Biochemist: A tryptophan sits beside a helix of mixed greasy and charged residues at this site on a GrpB family protein from Actinomycetes. The binder is a 70-residue minibinder.

Target: MRLDRITITEYDVHWPALFEQQRRRVEPVLEPWLVRPVDHIGSTAVPGLPAKPIVDMVAVITDHRSVAGCFGELAAVGWVPAPEPGDDEARKHSWCYPSVEHRTHHLHVVEQASPGWRTWLAFRDHLRADPADRAEYARIKRELAAADDQDRPAYRAGKAPFITAVLSRLPAED

Starting binder: MKKIKLSPKKKKLLKKIKKKFNDPMALRLIEQIIASYSIETAKELVPEFIKLYKKNPKMAVGLYESFKNF

Structure prediction before any mutation:
Amino acid sequence: MRLDRITITEYDVHWPALFEQQRRRVEPVLEPWLVRPVDHIGSTAVPGLPAKPIVDMVAVITDHRSVAGCFGELAAVGWVPAPEPGDDEARKHSWCYPSVEHRTHHLHVVEQASPGWRTWLAFRDHLRADPADRAEYARIKRELAAADDQDRPAYRAGKAPFITAVLSRLPAED
Amino acid sequence: MKKIKLSPKKKKLLKKIKKKFNDPMALRLIEQIIASYSIETAKELVPEFIKLYKKNPKMAVGLYESFKNF
Repeated sequence: MRLDRITITEYDVHWPALFEQQRRRVEPVLEPWLVRPVDHIGSTAVPGLPAKPIVDMVAVITDHRSVAGCFGELAAVGWVPAPEPGDDEARKHSWCYPSVEHRTHHLHVVEQASPGWRTWLAFRDHLRADPADRAEYARIKRELAAADDQDRPAYRAGKAPFITAVLSRLPAED
Repeated sequence: MKKIKLSPKKKKLLKKIKKKFNDPMALRLIEQIIASYSIETAKELVPEFIKLYKKNPKMAVGLYESFKNF
């Protein structure tokens, strides 16, 4: 059983600054592989959205294998490997800061060709623009956490239908 | 290739979907979704996934591969 529980807190206006603080540390390390600036993703990237107080960051890179060459330097700036199930198949590296036990940040390092990061950004951008869906997502997250604040797979699974429904309503892209 | 085992309720759901929807790549993803979620969640999720896949198949694939990170 994990020591930390799923706790949904009110939006903290300091989350963007916490993102920026770590962006400035990790971007120079990743720069030779980055195809775009590191992005703030997840619920802490949406002003006014209650969330778990963990800042999610995504670095989109050119090559999953070669980026490992900078991981000693990433560790030197205080980040810790935090591999997740499925990372190898997805060609993803997962890191957290400052420790596995007391993390405040997650870093997702993904290849440009991987399909998931555009989806993360699309969902973030929609919630930034749609107060009604933002409020409904907050309600769902609170219900899931109240029902079982220790079952992280169930928490993630319970959010999936809402996320999918939101994305299915977005305009088709060319 | 990943082996997929489905409970009887999940097999019935998949069979129902196959009657109405005939895209082999999408059906493989749908089967994986049904296998990965409770029957209650799958019944809610699959119709929305189909809507998304028809509109933007690239986004639907990206969403499925990244559900653990939401």

Structural biologist: The structures and binding outcomes are all model predictions, so experiments might disagree. That tryptophan is the target's W120. The binder starts with its third and fourth helices along the target helix carrying A160, T164 and L167, and its last residue, F70, against W120.

Biochemist: For the first step, is the binder swap F70->D better, worse or the same for binding?

Structural biologist: Predicted to be worse. F70 rests against the target's T119, W120, F123 and I163. Aspartate probably suits that greasy patch poorly, though the variant has no reliable pose.

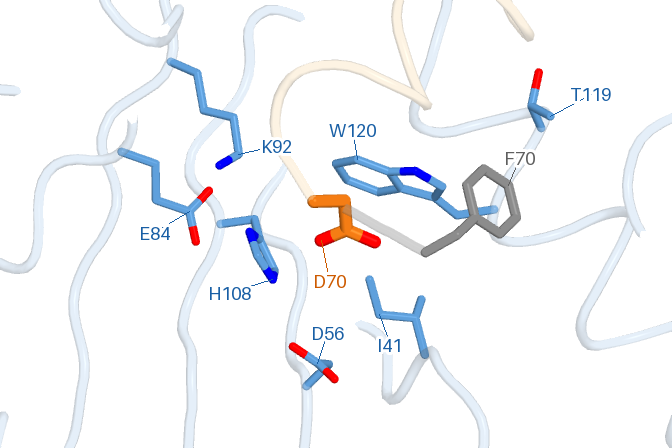
F70->D laid onto the earlier pose near target K92 and W120, with the old side chain gray, the new one orange and target residues blue. Here and below, any dashes link polar atoms that lie close in one sampled model; a bond that most other predictions lack is treated as absent in the text.

Biochemist: Does F70->Y make this a better binder?

Structural biologist: No, the prediction is a worse one. Tyrosine keeps the ring but adds a hydroxyl, which may be hard to bury. Its placement is too uncertain to say more.

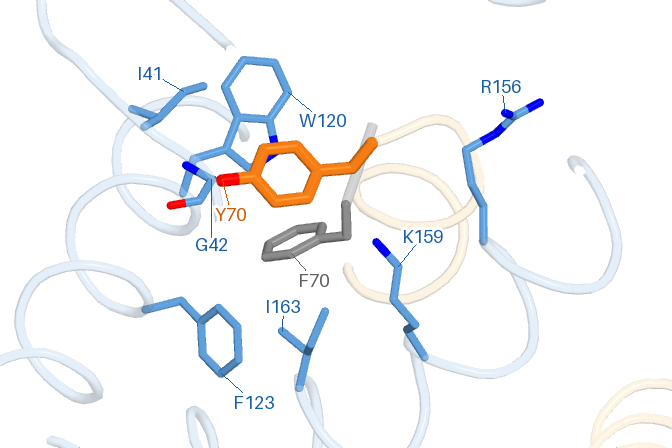
F70->Y near target W120, F123 and I163.

Biochemist: Claim: V61->F improves on the running best, still the starting design. Agree or disagree?

Structural biologist: Agree, it is predicted to bind better and is kept. On the fourth helix, valine only grazes the target's P115, whereas phenylalanine lies against it, a favorable pairing of aromatic ring and proline. The binder also shifts, so the gain may not all be local.

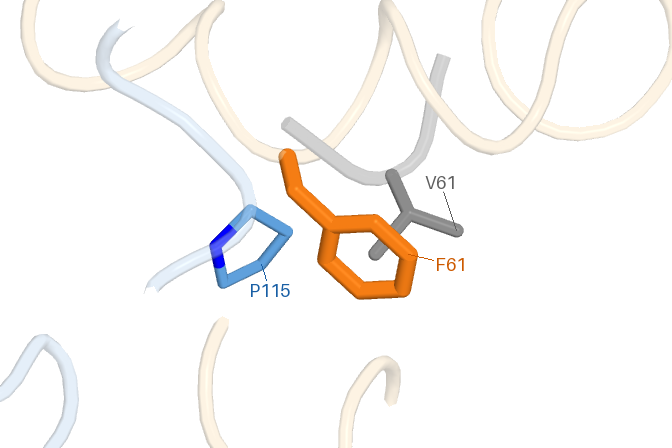
V61->F beside target P115.

Biochemist: Would you classify binding after L63->F as increased, decreased or unchanged?

Structural biologist: Greatly increased in the model, so F63 joins F61. Both side chains reach from the fourth helix to the target's I163. The larger ring may fill the space better, and the binder's S66 gains contact with the target's F123.

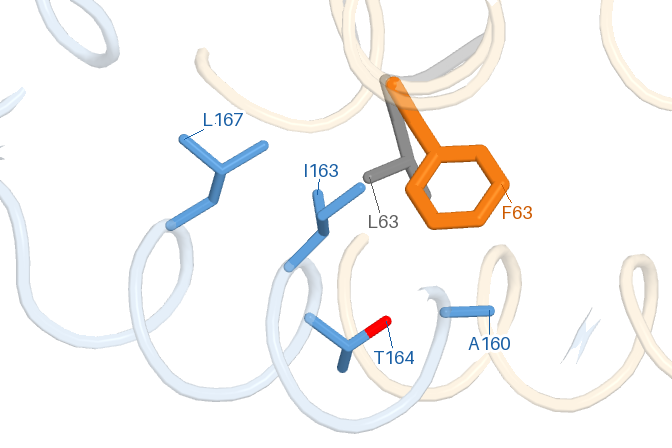
L63->F among target A160, I163, T164 and L167.

Biochemist: Does E40->Y weaken the interaction?

Structural biologist: No, the predicted interaction is essentially unaffected, and E40 stays. This third-helix glutamate leans on the target's P153, which tyrosine hardly reaches, suggesting that the contact matters little.

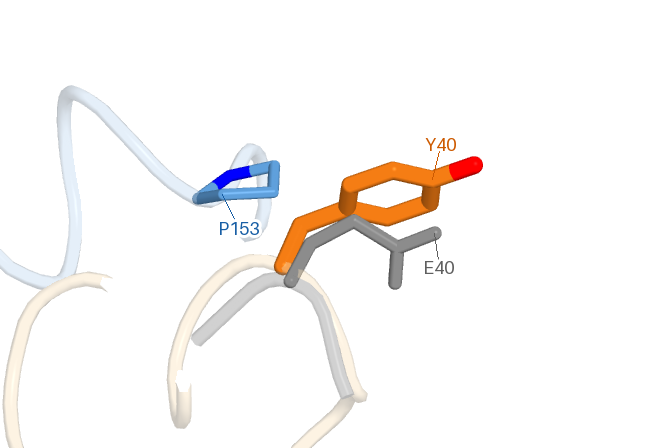
E40->Y beside target P153.

Biochemist: Is Y37->L better, worse or the same as the running best?

Structural biologist: About the same by prediction, so it is not kept. The loop tyrosine lies against the target's R156, while leucine gives that up and just brushes the target's L3. The ring seems dispensable.

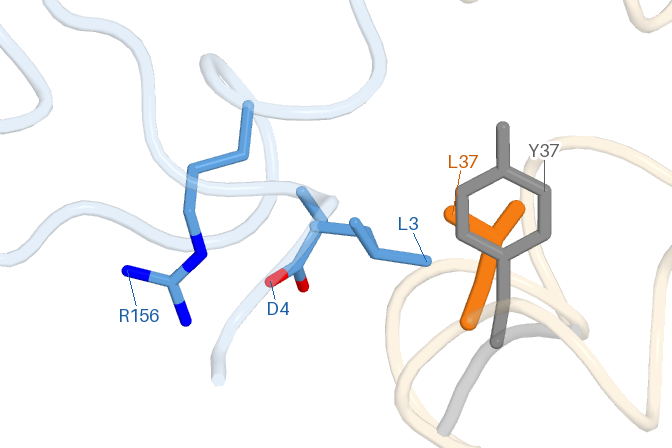
Y37->L near target L3, D4 and R156.

Biochemist: Does F70->L make a better binder?

Structural biologist: No, a far worse one is predicted. In the running best, F70 nestles among the target's G42, W120, F123, R124 and L127, its backbone hydrogen-bonding to S43, Y137 and K141. Leucine touches the target's W120 and I163 and keeps only the Y137 bond. Being greasy is apparently not enough for this pocket.

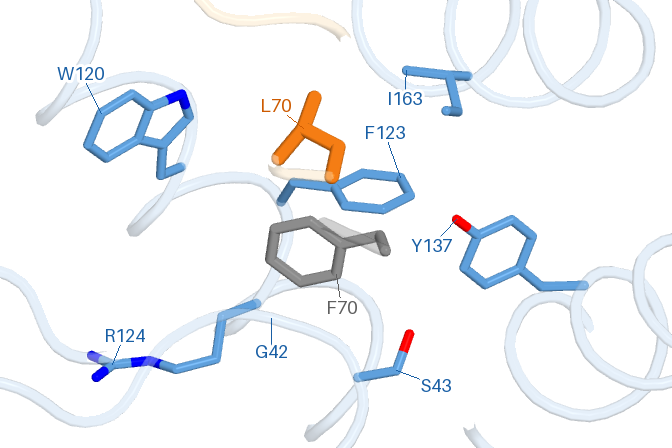
F70->L among target W120, F123, Y137 and I163.

Biochemist: Suppose I claim that the binder's N56->D beats the running best. Do you agree?

Structural biologist: I disagree; it is expected to bind far worse. From the loop before the fourth helix, asparagine hydrogen-bonds to the target backbone at L167 and L170. Aspartate bonds to the backbone at E173 instead. Its side chain cannot donate hydrogen bonds to carbonyls as the amide can, which may explain the loss.

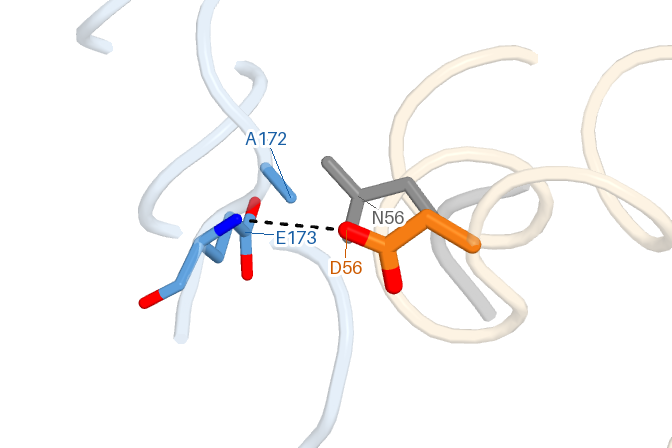
N56->D near target A172 and E173, with the old binder laid onto the new pose.

Biochemist: Classify binding with F70->M: increased, decreased or unchanged?

Structural biologist: Sharply decreased, as modelled. Methionine touches the target's W120, F123 and I163, but loses G42, R124, L127 and the bond to K141. A flexible chain probably fills the pocket less well than a flat ring.

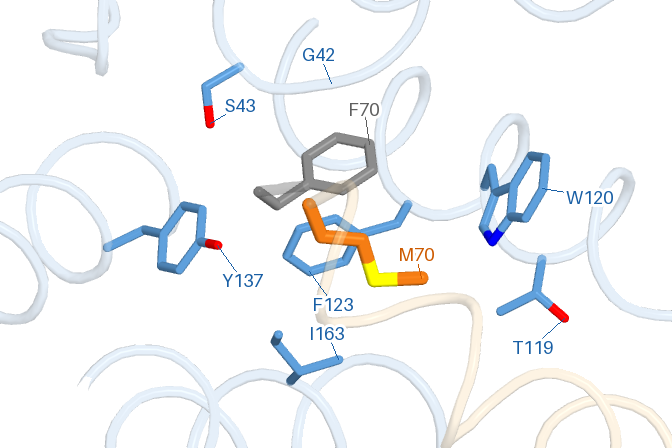
F70->M among target S43, W120, F123 and I163.

Biochemist: Does Y37->Q weaken the interaction?

Structural biologist: No, it is predicted to tighten, and Q37 enters the running best. Glutamine leaves the target's R156 and finds no lasting partner, while the binder's K51 gains contact with the target's T164. Leucine also leaves R156, without benefit, so the contacts don't readily explain this gain.

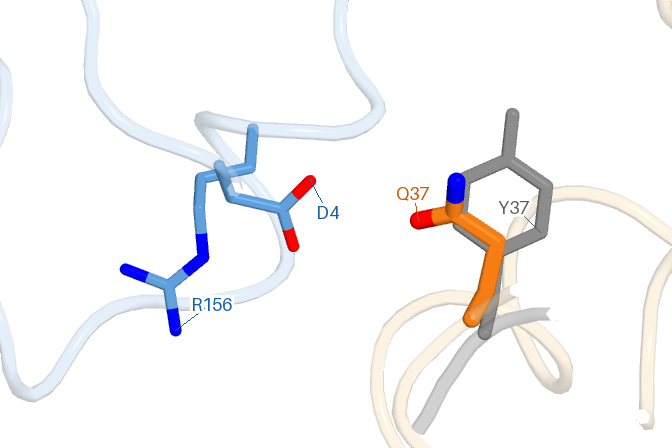
Y37->Q near target D4 and R156.

Biochemist: Is K68->R better, worse or the same?

Structural biologist: Far worse in the prediction. This fourth-helix lysine forms a salt bridge with the target's E84. Arginine instead lies against the target's P85 and R156, and the binder shifts. Trading an opposite charge for a like one is the probable cost.

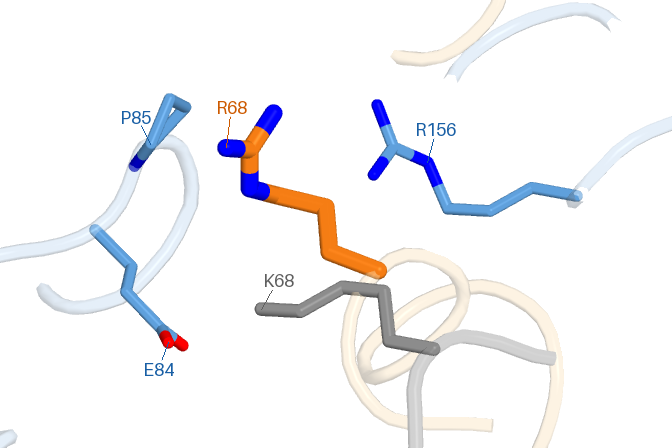
K68->R near target E84, P85 and R156.

Biochemist: With Q37 in place, does F70->M make a better binder?

Structural biologist: No, again a far worse one by prediction. Methionine keeps the target's F123 but loses G42, W120, R124 and the K141 bond, again suggesting a poorly filled pocket.

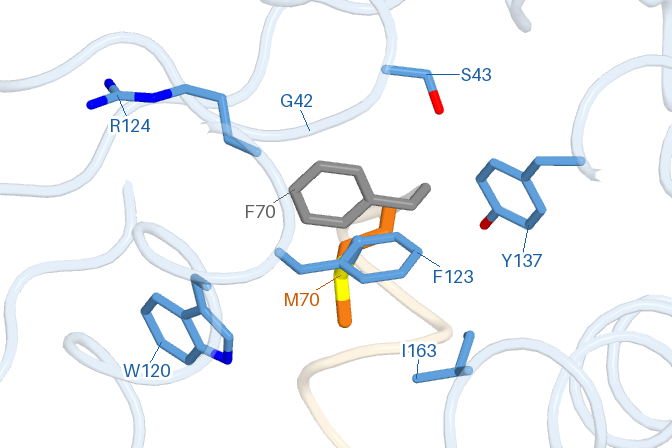
F70->M near target G42, W120, F123 and R124.

Biochemist: Claim: K58->L binds better than the running best. Agree or disagree?

Structural biologist: Disagree; computed binding is far worse. Early in the fourth helix, K58 touches the target's A172 and forms a salt bridge with D174. Leucine keeps only the A172 contact, so the charge pair appears important.

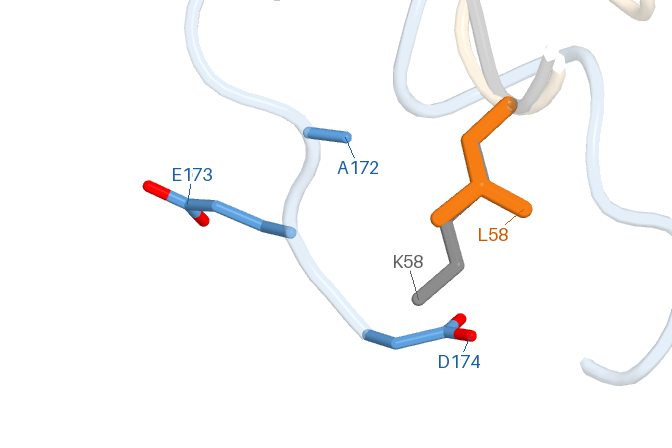
K58->L beside target A172, E173 and D174.

Biochemist: And does K58->N leave binding increased, decreased or unchanged?

Structural biologist: Greatly decreased, the model says. No trustworthy pose emerges, but asparagine, like leucine, lacks a positive charge to offer the target's acidic tail.

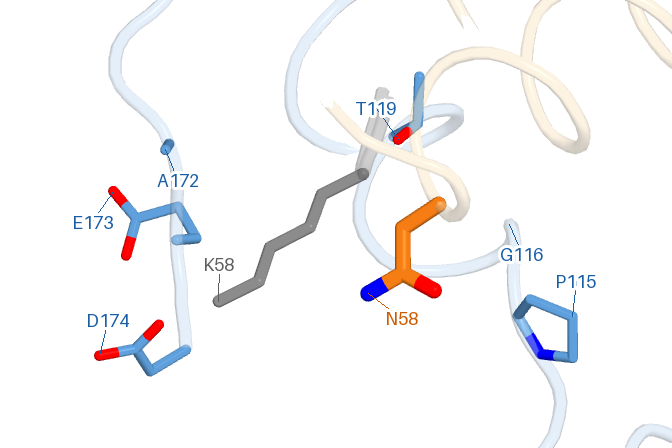
K58->N with target T119, A172 and D174.

Biochemist: Does L13->F weaken the interaction?

Structural biologist: Yes, a large weakening is predicted. Neither side chain on the binder's first helix keeps contact with the target, so the contacts offer no clear reason. The extra bulk might disturb the binder's own fold.

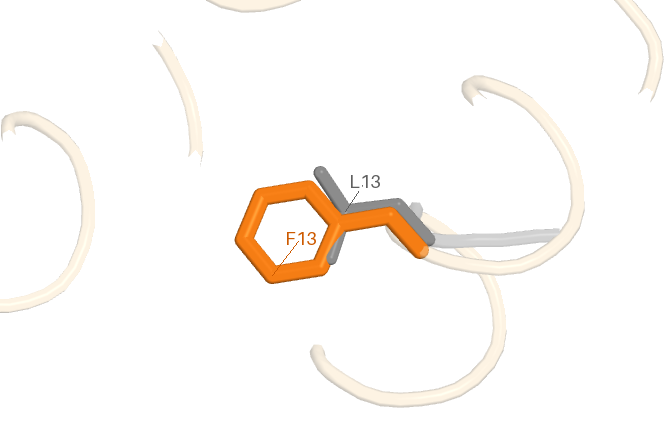
L13->F with the old binder laid onto the new pose and no target residue near enough to draw.

Biochemist: Is going back with F63->L better, worse or the same?

Structural biologist: Predicted to be far worse, so F63 stays. Leucine touches the target's T164 and L167 as well as I163, yet the binder's Q32, E44 and E48 each lose a contact. Together with the forward swap, this suggests that the ring helps seat the whole binder.

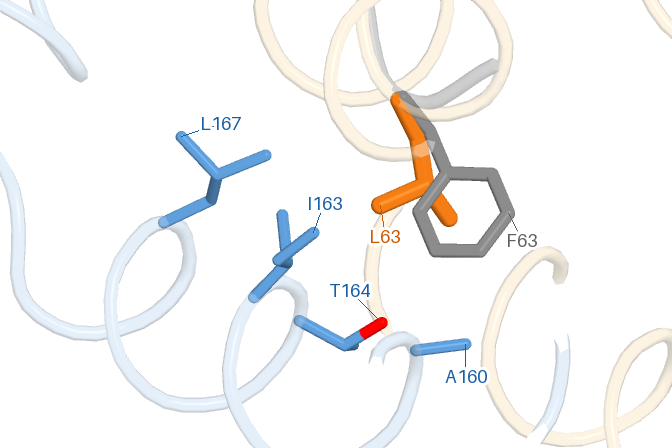
F63->L among target A160, I163, T164 and L167.

Biochemist: Which design is best overall?

Structural biologist: The one carrying V61->F, L63->F and Y37->Q. It is predicted to bind far better than the start, with a confidently modelled interface.

Final binder: MKKIKLSPKKKKLLKKIKKKFNDPMALRLIEQIIASQSIETAKELVPEFIKLYKKNPKMAFGFYESFKNF

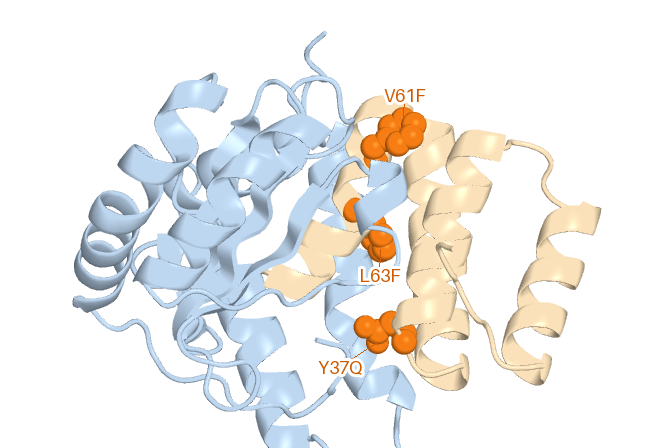
The final complex, with the target pale blue, the binder pale orange and the side chains that differ from the start as orange spheres.

Biochemist: So what does this target want from a binder?

Structural biologist: The predictions favor phenylalanine at three binder positions: 61 against the target's P115, 63 against its I163, and 70 in the pocket lined by its W120 and F123. Around these, they favor the binder's N56 for bonding to the target backbone, and its K58 and K68 for pairing with the target's D174 and E84 respectively. Glutamine does best of the residues tried at binder position 37, for unclear reasons, while position 40 accepts glutamate or tyrosine.

They argue against aspartate, leucine, methionine or even tyrosine at binder position 70, an acid at 56, a neutral residue at 58, arginine at 68, and phenylalanine at 13, away from the interface. Even swaps that look conservative can carry a large predicted cost here.